A binder for this site on the DsrE family protein from Lawsonibacter hominis must cover a largely helical surface where leucine, valine and methionine lie among polar and charged side chains. Burying the nonpolar patches is favorable, but polar groups covered along the way need partners to replace water. Every structure and binding effect described here was predicted by computation, not measured.

Target sequence: MEEHLHILWTNADPVVFDKMVLMYAVNSLTHGWWEKVTVILWGESARLAVEDPAVAGRIRLARAQGVAFSACVSCARELGVEEQLREMGLEVIPWGEPLTRLIRSRAPLLTV

Starting binder sequence: QSDEEIDRKIKKLAEEYVAADLDGYYFILIEQAGELMGGDDPDPEEAAKRVQKALREVYKERRAQ

Modelled complex:
């Protein structure tokens, strides 16, 4: 049984991040609905995570609560935030192939 | 205070949090735990780790009932 949820987070809306992405990711681990949750930053979310101190701080706390955060390296480079995301402790990797595998295998994937 | 005493207090706060159905307010619980742990110098990441552990235990206990 697949127990690893991926949340593809693309937008730069801090309210959507707080009230949907974080709320579900953290509560999922708290309640045991998922054994592992990875939030993938691909898009304006990568810039928001670096530029909004409240968002950055919430990511730190969510990581301490067990949520994994991983950013697409190509997106992060184009936005000029790659090093800053790594300094926050986030994984920064090529996500093209891994996302394709998730979609093709029908793995649990939520797009926000 | 020992780590065990702190964890026991955080567990009690988590039980109250769950009983009050405050699912979207875990940041408040993290702040309360930080105050118990550090007093004047809280460590919010460590508080978040302990809170997460306590909440998982409480929800696990509820599923077993």
């Amino acid at each position: 049984m697949e127990e690893h949820l991926h949340i593809l987070w693309t937008n730069a809306d801090p309210v959507v991040f707080d009230k949907m992405v974080l709320m579900y990711a953290v509560n999922s681990l708290t309640h045991g609905w998922w054994e592992k949750v990875t939030v993938i930053l691909w898009g304006e979310s990568a810039r928001l995570a670096v530029e909004d101190p409240a968002v950055a701080g919430r990511i730190r706390l969510a990581r301490a609560q067990g949520v994994a955060f991983s950013a697409c390296v190509s997106c992060a480079r184009e936005l000029g935030v790659e090093e800053q995301l790594r300094e926050m402790g986030l994984e920064v990797i090529p996500w093209g192939e891994p996302l394709t595998r998730l979609i093709r295998s029908r793995a649990p994937l939520l797009t926000v | 205070q020992s780590d065990e005493e702190i964890d026991r207090k955080i567990k009690k706060l988590a039980e109250e949090y769950v009983a009050a159905d405050l699912d979207g307010y875990y940041f408040i619980l993290i702040e309360q735990a930080g105050e118990l742990m550090g007093g004047d110098d809280p460590d919010p990441e460590e508080a978040a780790k302990r809170v997460q552990k306590a909440l998982r235990e409480v929800y696990k206990e509820r599923r077993a009932q």

The starting binder, which served as the first lead, met the target through its second and third helices and the loop preceding the second.

Step 1 tested Y26F+I30V+E45Q. The binder's loop residue Y26 had packed against target V26 and Q65, I30 in helix 2 had grazed target Q65, and E45 in helix 3 had rested on target R60. The variant ranked far worse and had no reliable pose. Removing a negative charge beside an arginine may have contributed, although the three effects could not be separated.

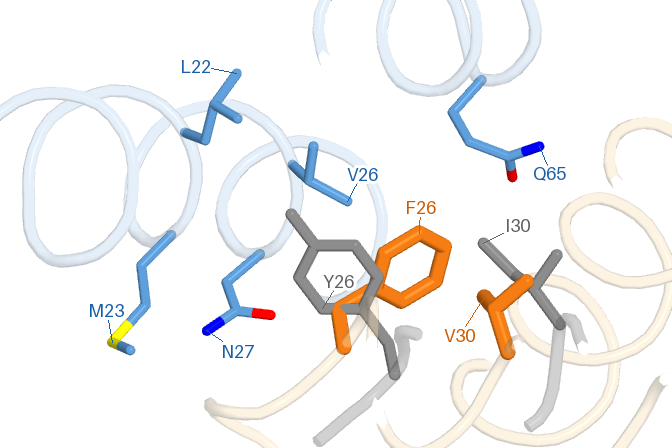
Y26F and I30V near target V26 and Q65, with old side chains gray, new ones orange and target residues blue. These views use one predicted model apiece and draw its polar contacts as dashes; the discussion ignores those that don't recur across predictions.

Step 2 made K49M+Q52Y+Y59R in helix 3. K49 had contacted target A64, Q52 had hydrogen-bonded to target T30 and the Q65 backbone, and Y59 had lain against target T30 and H31. The modelled interface deteriorated. M49 scarcely reached A64, while R59 hydrogen-bonded to T30 and H31. Y52 packed on target L29, T30 and Q65 without either of the glutamine's bonds, perhaps a poor exchange for so bulky a ring.

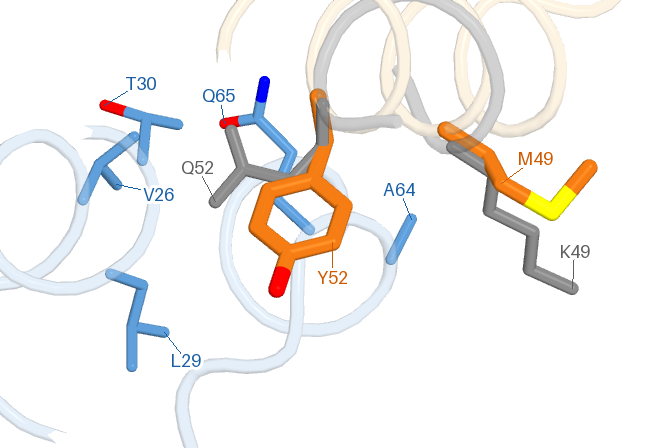
Q52Y and K49M beside target L29, T30, A64 and Q65.

Step 3 introduced I30P+A48L+L55P. I30 had only brushed target Q65, whereas in helix 3, A48 had packed against that residue and L55 against target T30. Predicted affinity was much lower, and the binder could not be placed confidently. Proline lacks the amide hydrogen that helical bonding requires, so these two may have distorted their helices.

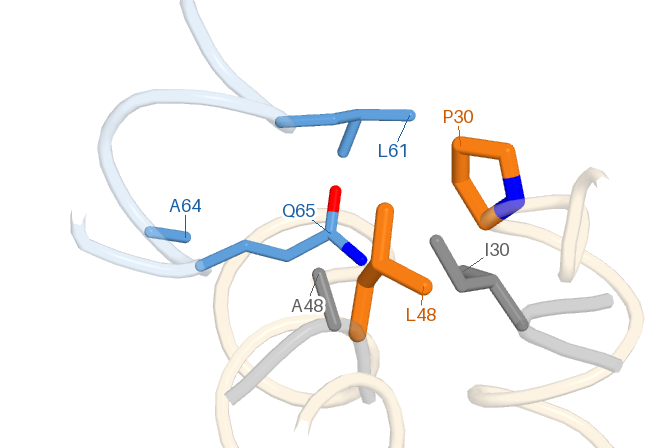
A48L and I30P, overlaid on the lead's pose, near target L61, A64 and Q65.

Step 4 combined E45R+A48L+R63H, all in helix 3. E45 and A48 had touched target R60 and Q65, respectively, and R63 had hydrogen-bonded to the target's H31 backbone. This was a far poorer predicted binder, with no dependable pose. Plausible causes included repulsion between R45 and target R60, crowding by leucine, and histidine's shorter reach.

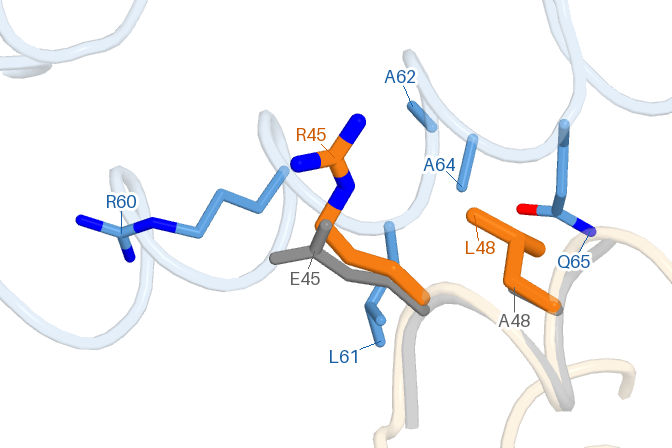
E45R and A48L, overlaid on the lead's pose, near target R60, L61 and Q65.

Step 5 tested F27M+R56K. F27 in helix 2 had packed against target R58 and L61, while R56 in helix 3 had touched target T30 and hydrogen-bonded to the L29 backbone. The design ranked better and became the current lead. M27 kept both contacts, K56 lay against L29 and T30 without the bond, and binder Y26 gained a hydrogen bond to target R58. Flexible methionine may have accommodated that arginine more easily than a rigid ring did.

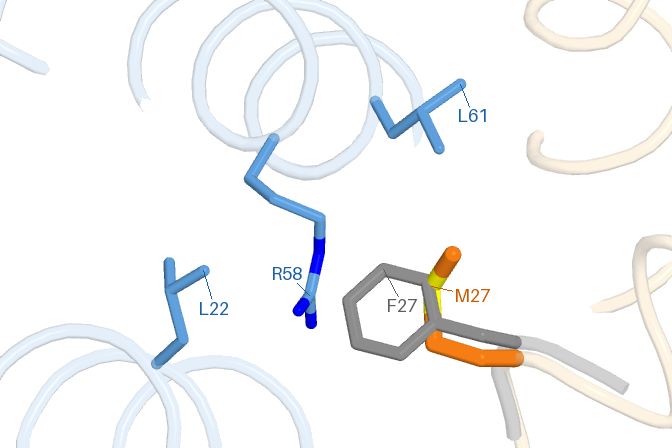
F27M beside target L22, R58 and L61.

Step 6 made M27H+Q52E+Y59W. M27 had contacted target R58 and L61, Q52 had bonded to target T30 and the Q65 backbone, and Y59 had covered target T30 and H31. The variant ranked far below the lead, and its pose was uncertain. Glutamate cannot ordinarily donate hydrogen bonds as glutamine does, and polar histidine probably suited target L61 less well than methionine.

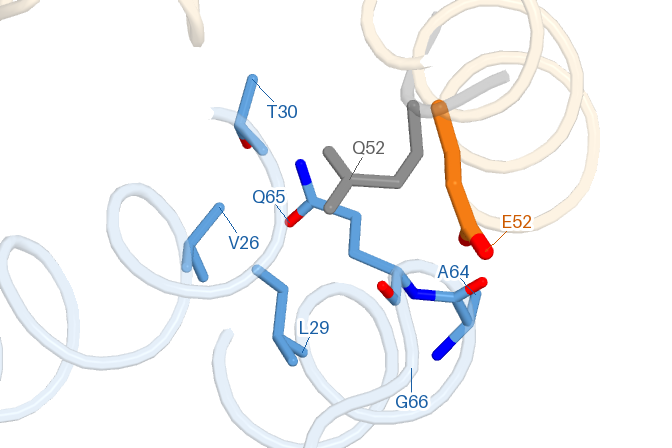
Q52E, overlaid on the lead's pose, near target T30 and Q65.

Step 7 introduced Y26W+Q52W. Y26 had touched target V26 and Q65 and bonded to target R58, and Q52 still held its two hydrogen bonds. The modelled interface deteriorated sharply. W26 packed on target L22, V26 and L61, and W52 on target V26 and Q65, but all three bonds disappeared. Binder M27, A48 and K56 each lost a contact too, suggesting that the large rings displaced their neighbors.

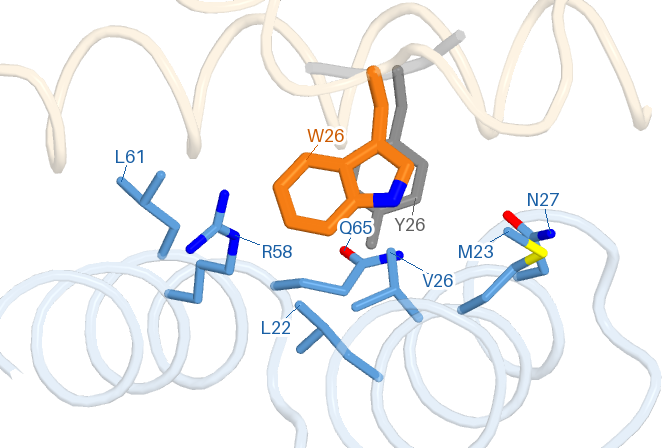
Y26W among target L22, V26, R58, L61 and Q65.

Step 8 combined Y26P+K49R+Y59H. Y26 had engaged target V26, R58 and Q65, K49 had touched target A64, and Y59 had rested on target T30 and H31. Predicted affinity was higher, and all three substitutions were carried forward. R49 and H59 retained their predecessors' contacts, although Q52 lost its bond to T30. P26 only skimmed Q65, but the adjacent binder residue Y25 now packed on target L22 and V26. Proline may have reshaped the loop so that this tyrosine could cover the nonpolar patch.

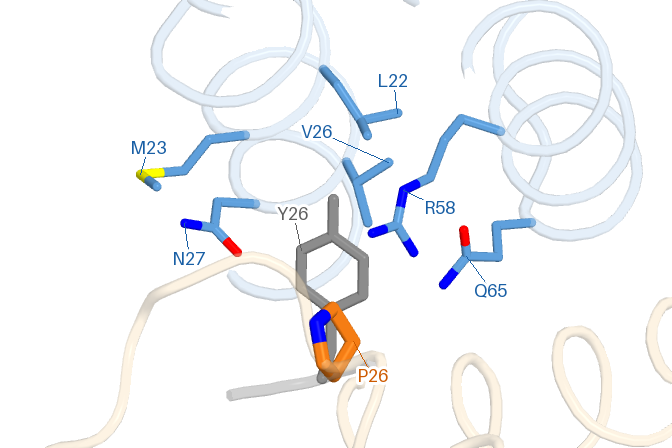
Y26P near target L22, V26, R58 and Q65.

Step 9 tested E16R+I28T, in helices 1 and 2, where neither original residue had consistently touched the target. The ranking was essentially unchanged, and the lead was retained. The replacements also made no lasting contact, which probably explained the indifference.

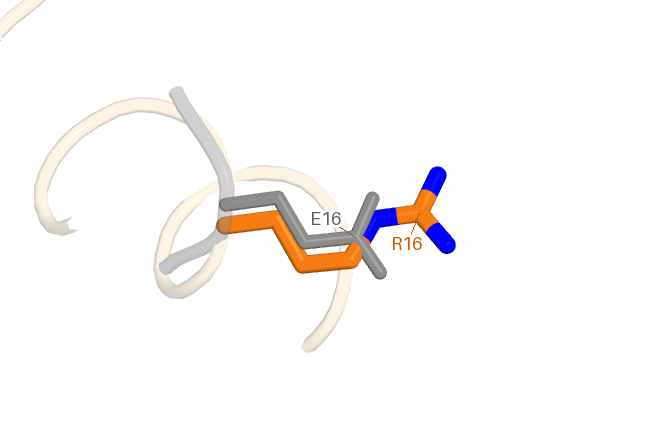
E16R, with no target residue close enough to be drawn.

Step 10 made G24L+A48V+L55F. G24 in the loop had grazed target M23 and N27, A48 now sat against target L61 and Q65, and L55 against target T30. The result was a much poorer predicted binder that could not be positioned reliably. All three side chains grew, and branched valine may have been too wide for alanine's place.

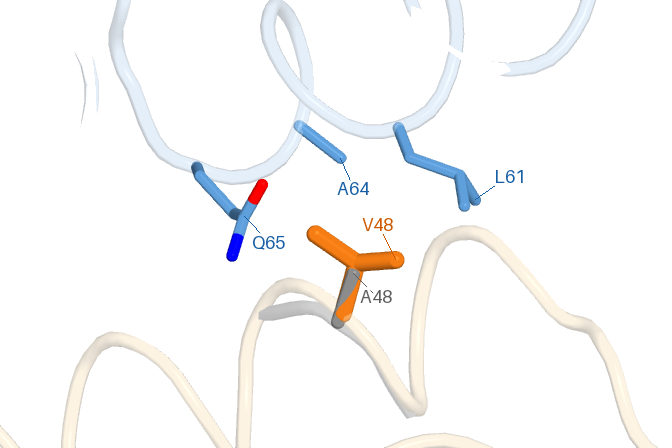
A48V, overlaid on the lead's pose, near target L61, A64 and Q65.

Step 11 introduced G24S+Y25K+A48D. G24 had lain at the edge of target M23 and N27, and A48 against target L61 and Q65. Y25 had packed on target L22, V26, R58 and Q65, also hydrogen-bonding to Q65. The design ranked far worse, without a credible pose. Charges facing nonpolar surface were a likely liability, and lysine could also have repelled target R58.

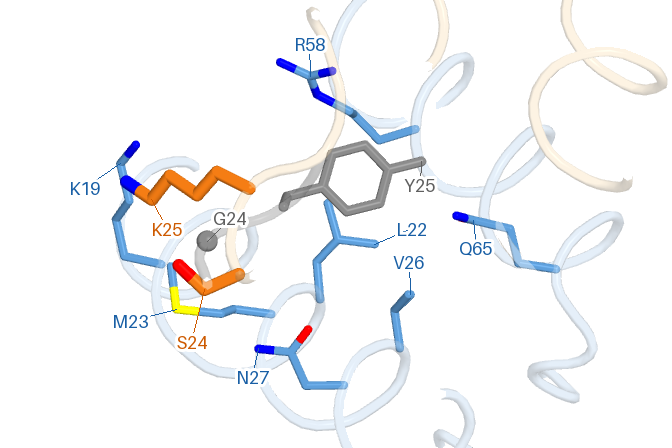
Y25K and G24S, overlaid on the lead's pose, near target L22, V26, N27 and R58.

Step 12 combined L22R+G24D+Q52A. In the binder's loop, L22 had made no persistent contact and G24 had brushed target M23 and N27, while Q52 had bonded to the target's Q65 backbone. The modelled interface improved, making this the current lead. R22 and D24 added no contacts, and A52 touched Q65 without the bond. Binder R49 and K56 loosened their contacts, but new hydrogen bonds joined the binder's A48 backbone to target Q65 and H59 to target H31. The small alanine may have let helix 3 settle differently, though its contribution was not isolated.

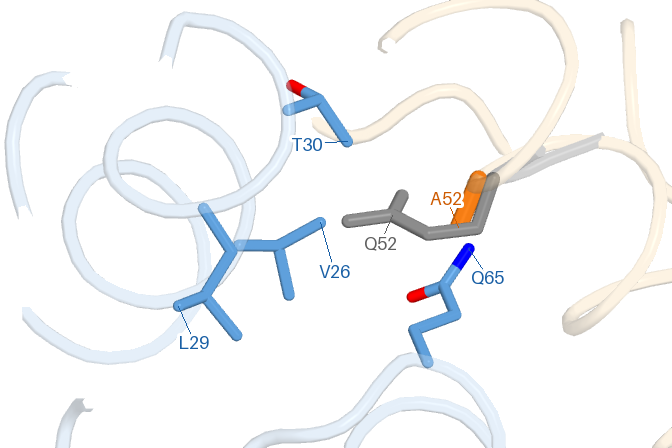
Q52A beside target V26, L29, T30 and Q65.

Step 13 tested D23Q+I30V+E45I. D23 in the loop had bonded through its backbone to target N27, I30 had skimmed target L61 and Q65, and E45 had touched target A64. Predicted affinity was far lower. Q23 kept the backbone bond, V30 grazed Q65, I45 contacted target R60, and binder Y25 lost target R58. These modest shifts did not explain so large a decline.

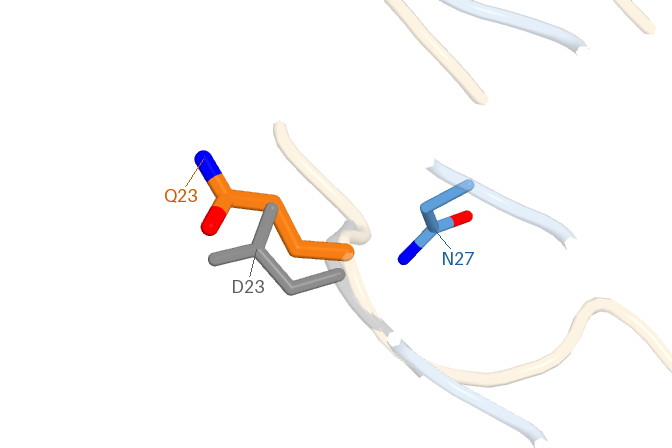
D23Q next to target N27.

Step 14 made Y25M+A52H+L55D. Y25 had spanned target L22, V26, R58 and Q65, A52 had touched target Q65, and L55 target T30. The variant ranked much worse and yielded no trustworthy pose. Methionine could not reproduce tyrosine's ring or hydroxyl, and aspartate, a weak helix former, probably covered the threonine poorly.

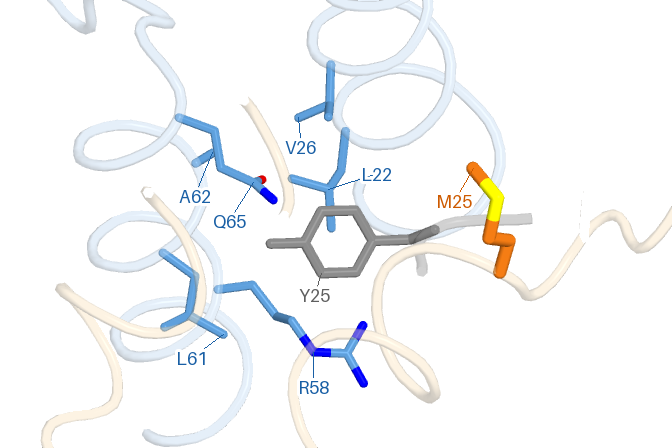
Y25M, overlaid on the lead's pose, near target L22, V26, R58 and Q65.

Step 15 introduced Y25T+K56N+R63N. Y25 had held the same four target residues, K56 had grazed target L29 and T30, and R63 had bonded to the target's H31 backbone. This was a far poorer predicted binder, of uncertain placement. Each replacement was shorter and may have failed to reach across the interface.

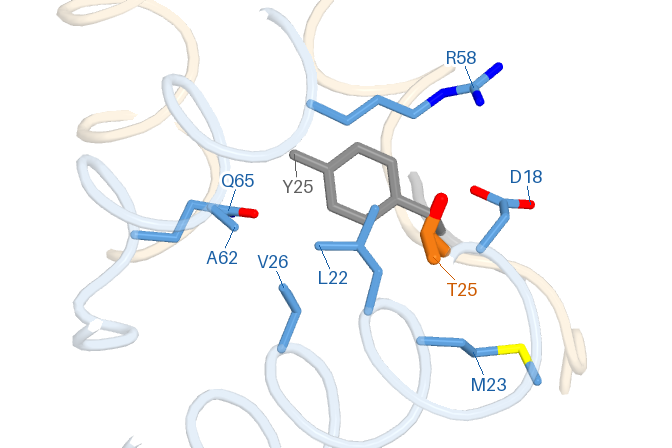
Y25T near target L22, V26, R58 and Q65.

Step 16 combined I30Q+P44L+A52H. I30 had brushed target L61 and Q65, P44 in helix 3 had grazed target L61, and A52 had rested on target Q65. The design ranked worse. Q30 hydrogen-bonded to Q65, L44 remained peripheral, and H52 touched target L29 and T30 and bonded to the Q65 backbone. Binder E45 formed a salt bridge with target R60, but Y25 lost target R58. The added contacts brought no net benefit, possibly because histidine crowded position 52.

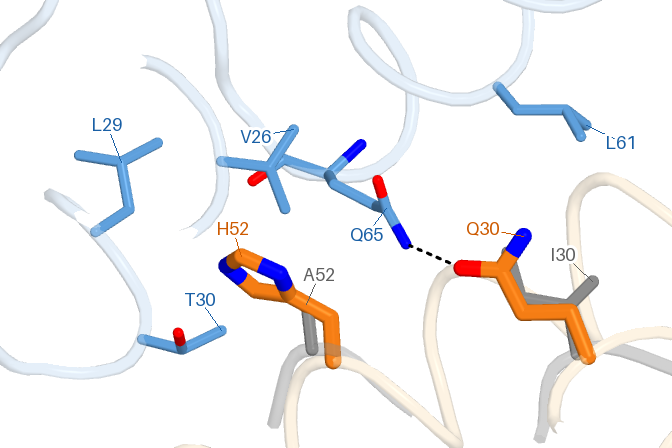
A52H and I30Q near target L29, T30, L61 and Q65.

The best design came from step 12 and carried L22R+G24D+Y26P+F27M+K49R+Q52A+R56K+Y59H. It ranked far better than the start, with a confidently predicted interface.

Final binder sequence: QSDEEIDRKIKKLAEEYVAADRDDYPMILIEQAGELMGGDDPDPEEAARRVAKALKEVHKERRAQ

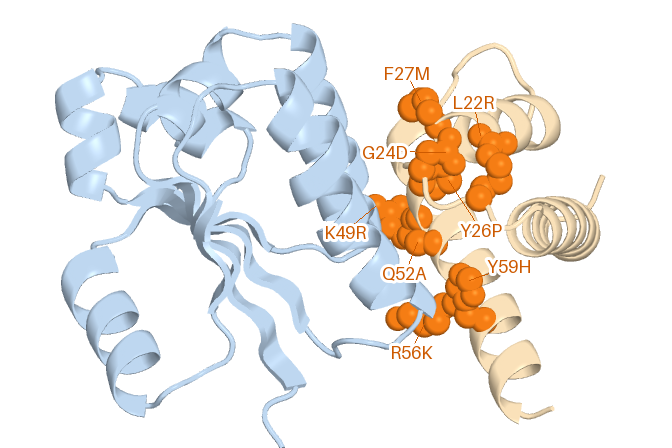
The final complex, with the target pale blue, the binder pale orange and side chains differing from the start as orange spheres.

Because substitutions were always grouped, preferences at single positions remained inferences. In the loop, the predictions favored tyrosine at binder position 25, covering target L22, V26 and R58 and bonding to Q65, with proline beside it and the backbone of residue 23 bonding to target N27. They favored flexible, nonpolar methionine at 27 against target L61. Along helix 3, they favored small alanines at 48 and 52 against target Q65, leucine at 55 on target T30, histidine at 59 bonding to target H31, and a long arginine at 63 reaching that residue's backbone. Features to avoid, since they appeared only in poorer predicted binders, were bulky rings at 52, anything larger than alanine at 48, proline at 30 or 55, and replacement of binder Y25, I30, E45, L55 or R63.